# Designing a minibinder against a methyltransferase domain-containing protein

The target is a methyltransferase domain-containing protein.

Target sequence: MASGTPERRQIRFDVLSQVGNMAGASVLDIGCGFGDFYQYLKDRDIRAKYTGYDINGDLIKICRNKFPEADFEVKDIQKDTIFEKFDFVFSSQTFNNKLQYDDNEKVIKDVLKKAYDICTDRGGVAVDMITSYVDFKEARLHYYKPEEIFSYCKTLTKRVVLRHDYPLFEFAVYMYKDFKGWGKNDTK

Starting binder sequence: SDYEEIVAYYEVQRALNDNIHEDPEENISFLEDLLEEAEKKGDKAMAKILREVLAEAREQLEEQRQ

The predicted pose of the binder on its target:
């Protein structure tokens, strides 16, 4: 039965929010959809300066109507130049659909790179996606290898967390800026 | 309309992402429940999208049994 959908979404957002303390921080939500993560922040009384991006203008219109106090913008995170920095950058389940005219692996890496670059030293990046560690794969989805996503993140920073310990068929990665003096490219 | 169908598409994708299963028959049963609810509410856009997604899921299951 579908009654577990809100509980599963809350588990996912609980894991994403463990990236850091968002109180008073600027937050970017890439692929904000219907604004579910913003609703989660409100329900938890987490006072962040939230901005939602989505490529679909119809979803942005829905978000603006539902949440007039927050910022929502139509953006293609891969193609558009992002001049603003954010303390925390999120993307939740945005890239699971198998792309017909693009490469899912290239897209997720481009997004992780962009998210890392626009993230400030105060915060971090948290991105989740469907895991390849399942017994059955649906034809409509692209399943990501957590170890390969982790390895890619390590090319950007030494400070990477892989979360694959919670009861959903997915994983999350967190990335943080390197400490001064550690060197961004001192990865093996 | 196109707008209503686009929104329904993303609502279905959200529901599927929140209910990923390793058992394809459970996935089909979940989609069938959603379709029944959409038909009861008279939500024509949702019902249309769910029929398309359900047809794809059923076809995949039949191919795997071969």
């Amino acid at each position: 039965m579908a009654s577990g959908t809100p509980e599963r979404r809350q588990i996912r957002f609980d894991v994403l929010s463990q990236v850091g303390n968002m109180a008073g921080a600027s937050v970017l939500d890439i692929g904000c959809g219907f604004g579910d993560f913003y609703q989660y922040l409100k329900d938890r009384d987490i006072r962040a300066k939230y901005t939602g991006y989505d490529i679909n203008g119809d979803l942005i219109k829905i978000c603006r109507n539902k949440f007039p106090e927050a910022d929502f913008e139509v953006k293609d995170i891969q193609k558009d130049t992002i001049f603003e920095k954010f303390d925390f950058v999120f993307s939740s389940q945005t890239f699971n659909n198998k792309l017909q005219y693009d490469d899912n692996e290239k897209v997720i890496k481009d997004v992780l790179k962009k998210a890392y670059d626009i993230c400030t030293d105060r915060g971090g990046v948290a991105v989740d996606m469907i895991t390849s560690y399942v017994d059955f794969k649906e034809a409509r989805l692209h399943y990501y290898k957590p170890e390969e996503i982790f390895s890619y993140c390590k090319t950007l920073t030494k400070r990477v967390v892989l979360r694959h310990d919670y009861p959903l068929f997915e994983f999350a990665v967190y990335m943080y800026k390197d400490f001064k003096g550690w060197g961004k490219n001192d990865t093996k | 309309s196109d707008y209503e169908e686009i929104v329904a598409y993303y609502e279905v994708q959200r529901a599927l992402n929140d209910n990923i299963h390793e058992d394809p028959e459970e996935n089909i049963s979940f989609l069938e429940d959603l379709l029944e609810e959409a038909e009861k509410k008279g939500d024509k856009a949702m019902a249309k999208i769910l029929r398309e997604v359900l047809a794809e899921a059923r076809e995949q299951l039949e191919e795997q049994r071969q």

All structures and binding outcomes here are computed predictions, not experimental measurements.

## Round 1: What does Asp23Thr + Val53Phe do to the starting binder?

The pair ranks better and is carried forward. Val53, in the binder's third helix, has no steady target contact, whereas Phe53 reaches target Arg140. An aromatic ring can lie against arginine's flat charged group, which may explain the gain. Thr23, in a binder loop, also begins to graze target Phe136 as binder Gln64 loses its packing there, so neither change can take sole credit.

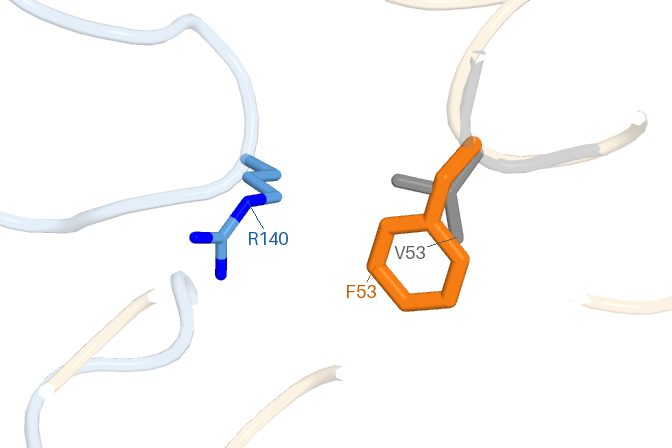
Val53Phe beside target Arg140, with the old side chain in gray, the new one in orange and the target in blue. Only one of the repeated predictions is pictured each time, with dashes for its possible hydrogen bonds; the text follows the consensus of the predictions, so the two can differ.

## Round 2: How does Glu22Met + Gln60Tyr compare?

It comes out behind the best design so far in the prediction and is dropped. Gln60, in binder helix 3, hydrogen-bonds to the backbone of target Lys137 and Ala139. Tyr60 keeps only the Lys137 bond and loses contact with target Glu138. In the binder loop, Met22 gives up Glu22's contact with target Phe169. Either loss could matter.

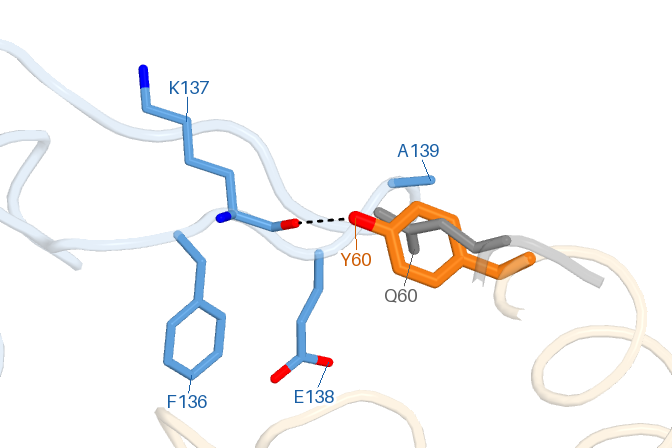
Gln60Tyr with target Phe136, Lys137, Glu138 and Ala139.

## Round 3: What happens with Gln60His alone?

This change is expected to hurt, so Gln60 stays. Like tyrosine, histidine keeps the bond to target Lys137 but loses the bond to Ala139 and the contact with Glu138. Glutamine's flexible amide probably fits this stretch of backbone better than a rigid ring does.

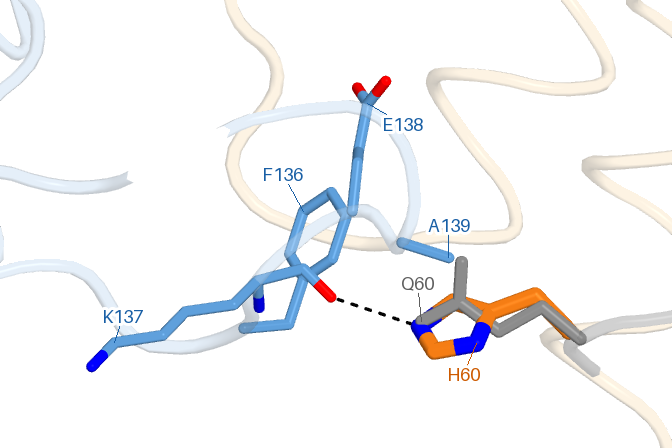
Gln60His beside the target segment from Phe136 to Ala139.

## Round 4: Where does Tyr3Phe + Tyr10Ala lead?

Together these changes are predicted to stabilize the complex, and both are kept. In binder helix 1, Phe3 retains contact with target Asp58 and adds Ile62, a suitable partner for a nonpolar ring. Ala10 loses the tyrosine's hydrogen bond to target Asn56 but still rests against Phe34 and Leu59. Less bulk may let the helix settle on this hydrophobic patch, though the two effects are not separated.

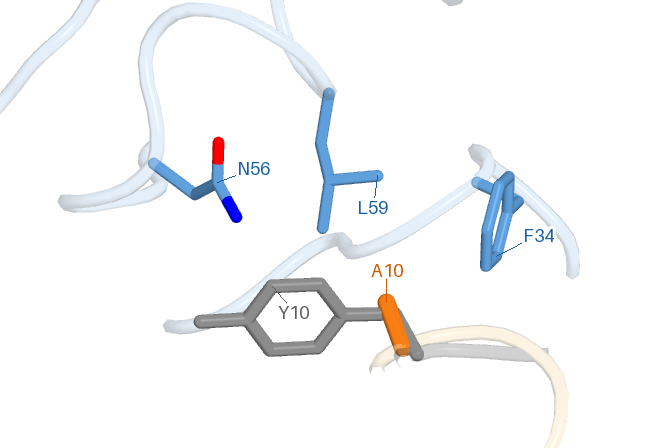
Tyr10Ala among target Phe34, Asn56 and Leu59.

## Round 5: Does Ile20Leu make a difference?

It ranks worse and is discarded. In the binder loop, Ile20 touches target Ile130 and Phe169. Leu20 keeps Ile130 and gains a backbone hydrogen bond to target Arg8, but loses Phe169, while binder Asn19 loses its own bond to Arg8. The two side chains are the same size, so the position of the branch seems to matter.

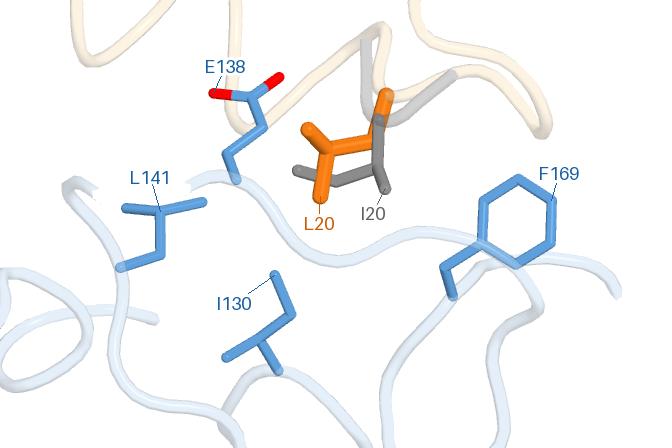
Ile20Leu with target Ile130, Glu138, Leu141 and Phe169.

## Round 6: How does Arg14Tyr + Glu22Ala + Phe53Trp + Glu56Lys fare?

The prediction puts it far behind, and none of it is kept. Arg14, in binder helix 1, forms a salt bridge with target Asp36. Neutral Tyr14 touches target Gly33, Phe34 and Leu59 but cannot replace that charge pair, a plausible cause of the drop. Binder Ala22 and Trp53 keep their predecessors' partners, and position 56 has no steady contact before or after, though any of these could contribute.

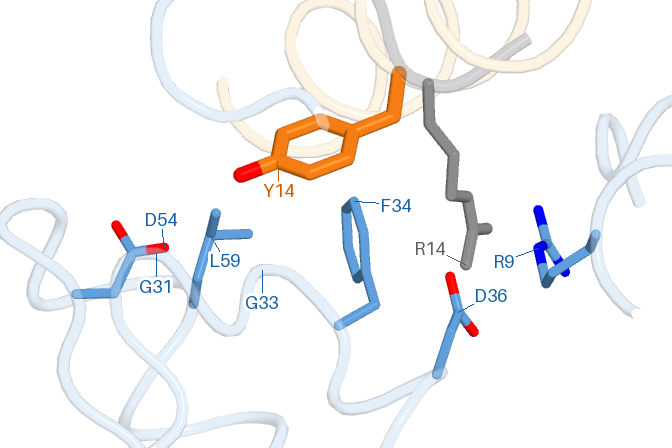
Arg14Tyr with nearby target residues, including Gly33, Phe34, Asp36 and Leu59.

## Round 7: What is the effect of Phe3Trp?

Tryptophan is predicted to destabilize the complex, so Phe3 remains. The larger ring still meets target Asp58 but no longer Ile62. Tyrosine at this helix 1 position also lacks that contact, suggesting that phenylalanine fits the spot best of the three.

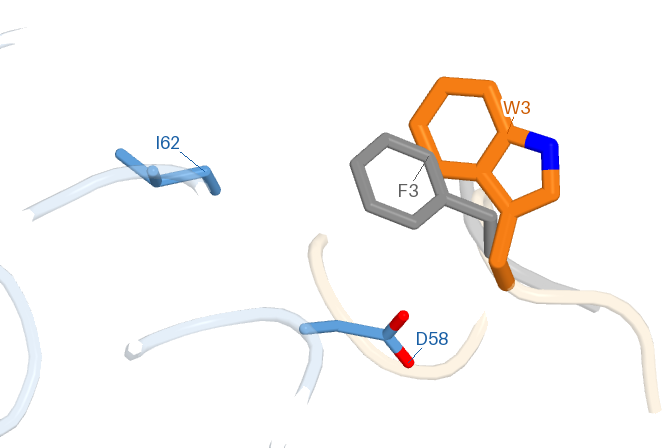
Phe3Trp next to target Asp58 and Ile62.

## Round 8: What follows from Pro24Ser?

The design ranks worse, and proline is retained. Both residues lie against target Phe136, so the contacts alone do not explain the result. Proline may steady the start of binder helix 2 or offer the aromatic ring a better nonpolar surface.

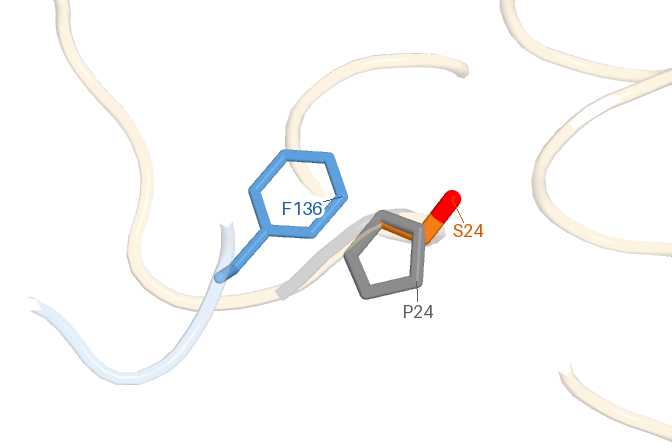
Pro24Ser beside target Phe136.

## Round 9: How does Gln60Leu turn out?

It is expected to hurt greatly and is rejected. Leucine still touches target Ala139, but its side chain cannot hydrogen-bond, so both bonds to the target backbone disappear. Binder Leu16 and Asn17 also lose contact with target Arg140 and Gln93, respectively. Histidine keeps one bond and costs less in round 3, which supports the inference that these bonds matter.

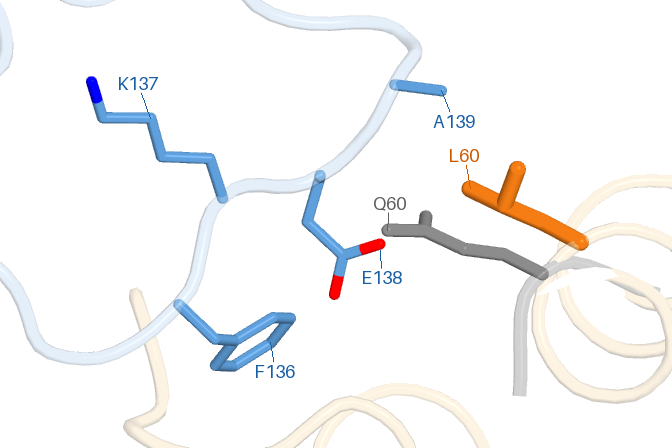
Gln60Leu alongside target Phe136, Lys137, Glu138 and Ala139.

## Round 10: What does Glu22Arg + Phe53Trp bring?

This pair comes out behind in the prediction and is set aside. Binder position 22 still contacts target Phe169, and position 53 still contacts target Arg140. That arginine gains a salt bridge with binder Glu56 but loses binder Leu16. These mixed shifts give no clear explanation.

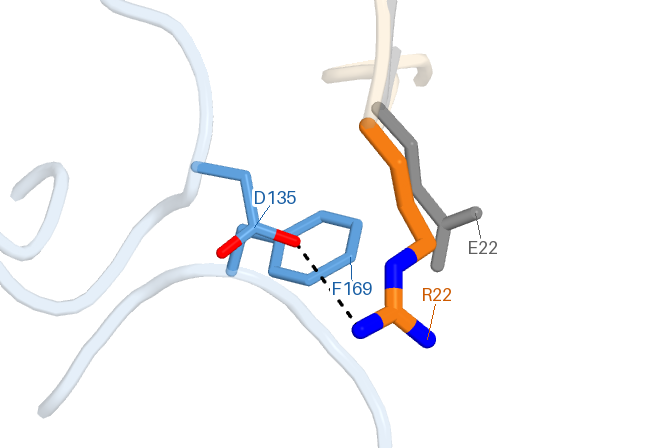
Glu22Arg near target Asp135 and Phe169.

## Round 11: Where does Glu22Gly + Glu37Asp + Phe53His + Gln64Lys rank?

It ranks worse, leaving the best design so far in place. Gly22 only grazes target Phe169, and His53 only grazes target Arg140, where the previous side chains make fuller contact. Binder positions 37 and 64, in helices 2 and 3, lose their faint contacts. A generally thinner interface is a likely reason.

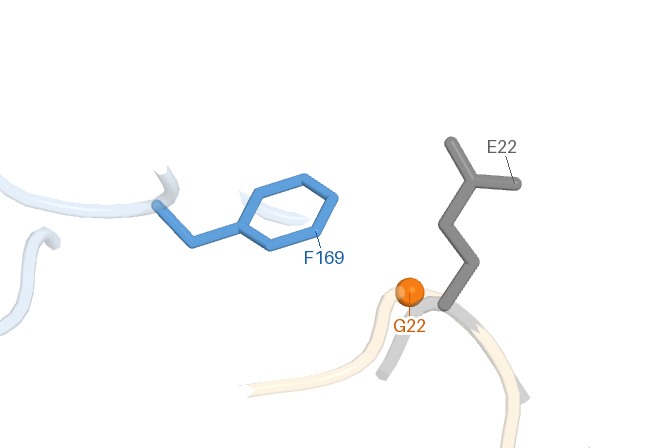
Glu22Gly beside target Phe169.

## Round 12: How does the complex respond to Asn27His?

The change is predicted to stabilize it and is carried forward. In binder helix 2, Asn27 hydrogen-bonds to target Glu138, while His27 instead lies against both Glu138 and Phe136. Binder Arg14 and Asp18 also gain contact with target Arg9. Here a single change earns the credit, perhaps because a flat ring covers this surface better than a short amide.

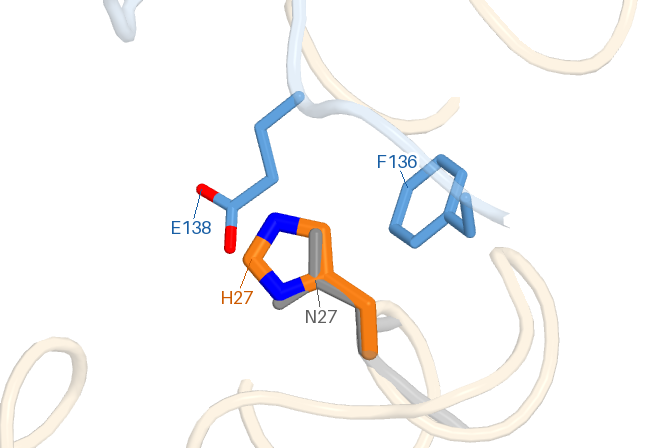
Asn27His with target Phe136 and Glu138.

## Round 13: What comes of Ile6Asn + Asn17Leu + His21Ala + Gln64Leu?

The set is expected to help and becomes the best design so far. In binder helix 1, Ile6 only skims target Asn56 and Asp58, whereas polar Asn6 hydrogen-bonds to both. Leu17 preserves the backbone bond to target Arg12 and the contact with Gln93, and now also leans on Arg12.

In the binder loop, Ala21 sits more closely against target Phe136 than histidine does, while Leu64 in helix 3 just reaches the same ring. Better polar matching and closer packing may both contribute, but their shares are unknown.

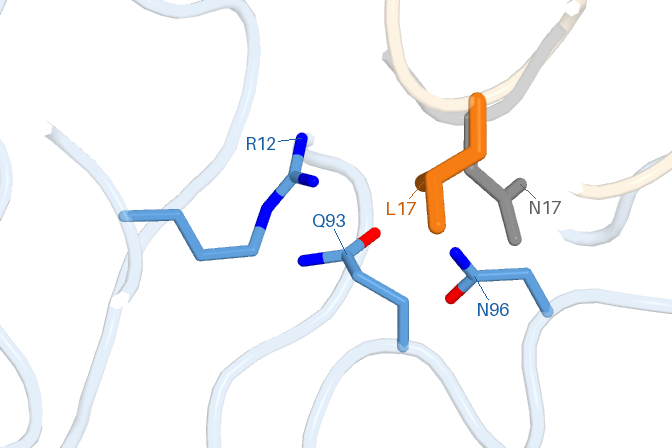
Asn17Leu among target Arg12, Gln93 and Asn96.

## Round 14: What does His27Tyr do?

The design ranks about the same, and His27 stays. Tyrosine contacts the same target residues, Phe136 and Glu138, consistent with either ring serving at this position.

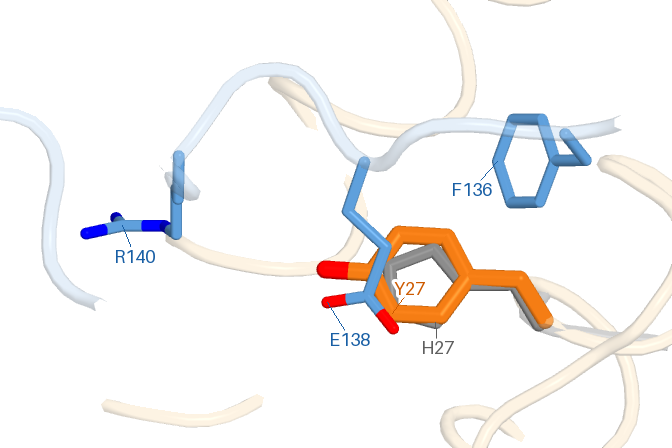
His27Tyr with target Phe136, Glu138 and Arg140.

## Round 15: How does Val7Lys + Ala21Trp + Glu56Tyr + Leu64Val compare?

It is predicted to destabilize the complex severely and is dropped. In binder helix 1, Lys7 keeps valine's neighbors, target Phe34 and Ile62, but brings a charge to a hydrophobic patch. Bulky Trp21 only brushes target Phe136, and Val64 loses touch with it. Tyr56 contacts target Ala139 and Arg140 but removes the salt bridge that Glu56 now makes with that arginine. Several penalties may add up.

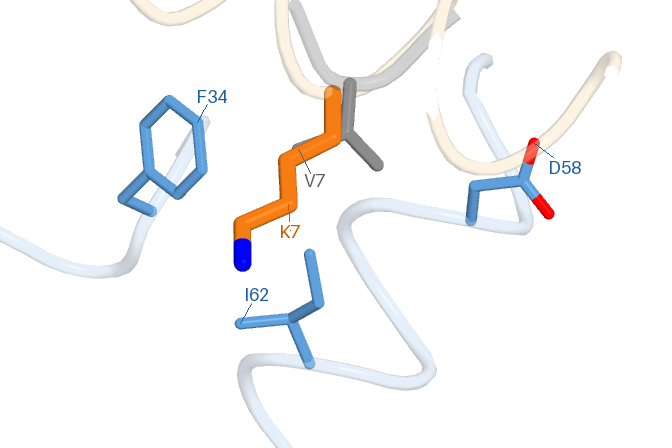
Val7Lys beside target Phe34, Asp58 and Ile62.

## Round 16: What happens with Arg14His + Leu17Trp + Leu34Tyr + Phe53Asp?

The combination ranks worse and is not adopted. His14 loses the salt bridge to target Asp36, as tyrosine does in round 6. Trp17 gains a hydrogen bond to target Asn97, and Asp53 trades ring packing for a salt bridge with target Arg140. Binder position 34 remains in slight contact with target Met1. The new polar contacts apparently fail to offset the losses.

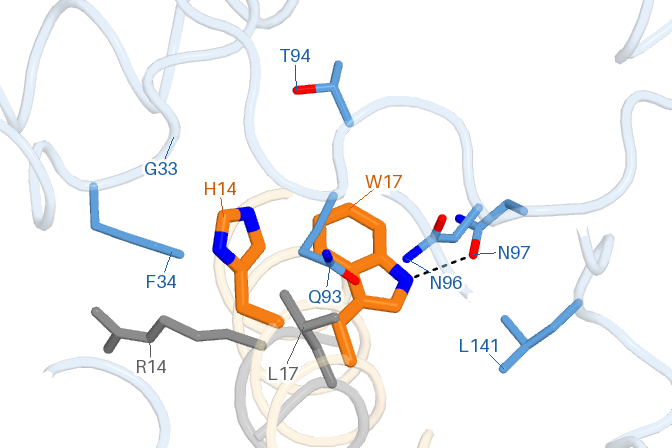
Leu17Trp + Arg14His with target residues including Phe34, Gln93, Asn96 and Asn97.

## Round 17: What is the effect of Pro24Gly?

Glycine falls far behind in the prediction, so Pro24 stays. With no side chain, Gly24 hardly reaches target Phe136. Binder Ala21 also loses that ring, and binder Tyr9 loses a hydrogen bond to target Arg140. Together with serine's smaller penalty, this suggests that proline supplies useful packing surface and rigidity.

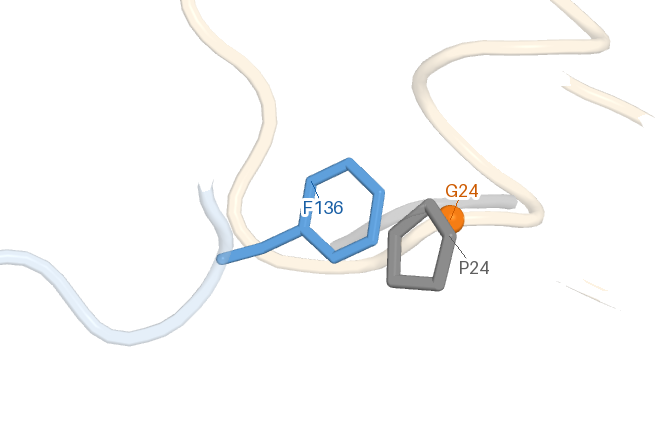
Pro24Gly next to target Phe136.

## The final design

The overall best is the design from round 13, which ranks far better than the start and has a confidently predicted interface. It carries Tyr3Phe + Ile6Asn + Tyr10Ala + Asn17Leu + His21Ala + Asp23Thr + Asn27His + Val53Phe + Gln64Leu.

Final binder sequence: SDFEENVAYAEVQRALLDNIAETPEEHISFLEDLLEEAEKKGDKAMAKILREFLAEAREQLEELRQ

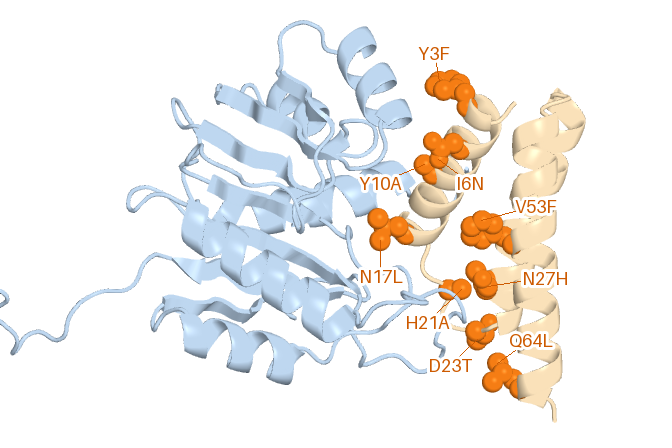
The final complex, with the target in pale blue, the binder in pale orange and side chains that differ from the start as orange spheres.

## What this target wants from a binder

Single changes give the clearest guidance. The predictions favor binder Gln60 for hydrogen bonds to the backbone of target Lys137 and Ala139. Against target Phe136, they favor Pro24 and a histidine or tyrosine ring at binder position 27. They also prefer binder Phe3 at target Ile62 and binder Ile20 at target Phe169, where even the similar tryptophan and leucine, respectively, rank worse.

Grouped changes give more tentative guidance. Along binder helix 1, the predictions favor small nonpolar residues at positions 7 and 10 against target Phe34, a polar Asn6 facing target Asn56 and Asp58, a positive Arg14 opposite target Asp36, and Leu17 beside target Arg12. Elsewhere, they favor a small Ala21 near target Phe136, and an aromatic Phe53 with an acidic Glu56 around target Arg140.

The predictions argue against removing Gln60's hydrogen bonds or replacing Pro24 with a flexible residue. Less certainly, they discourage a charge at binder position 7, bulk at position 21 and loss of the salt bridge at position 14.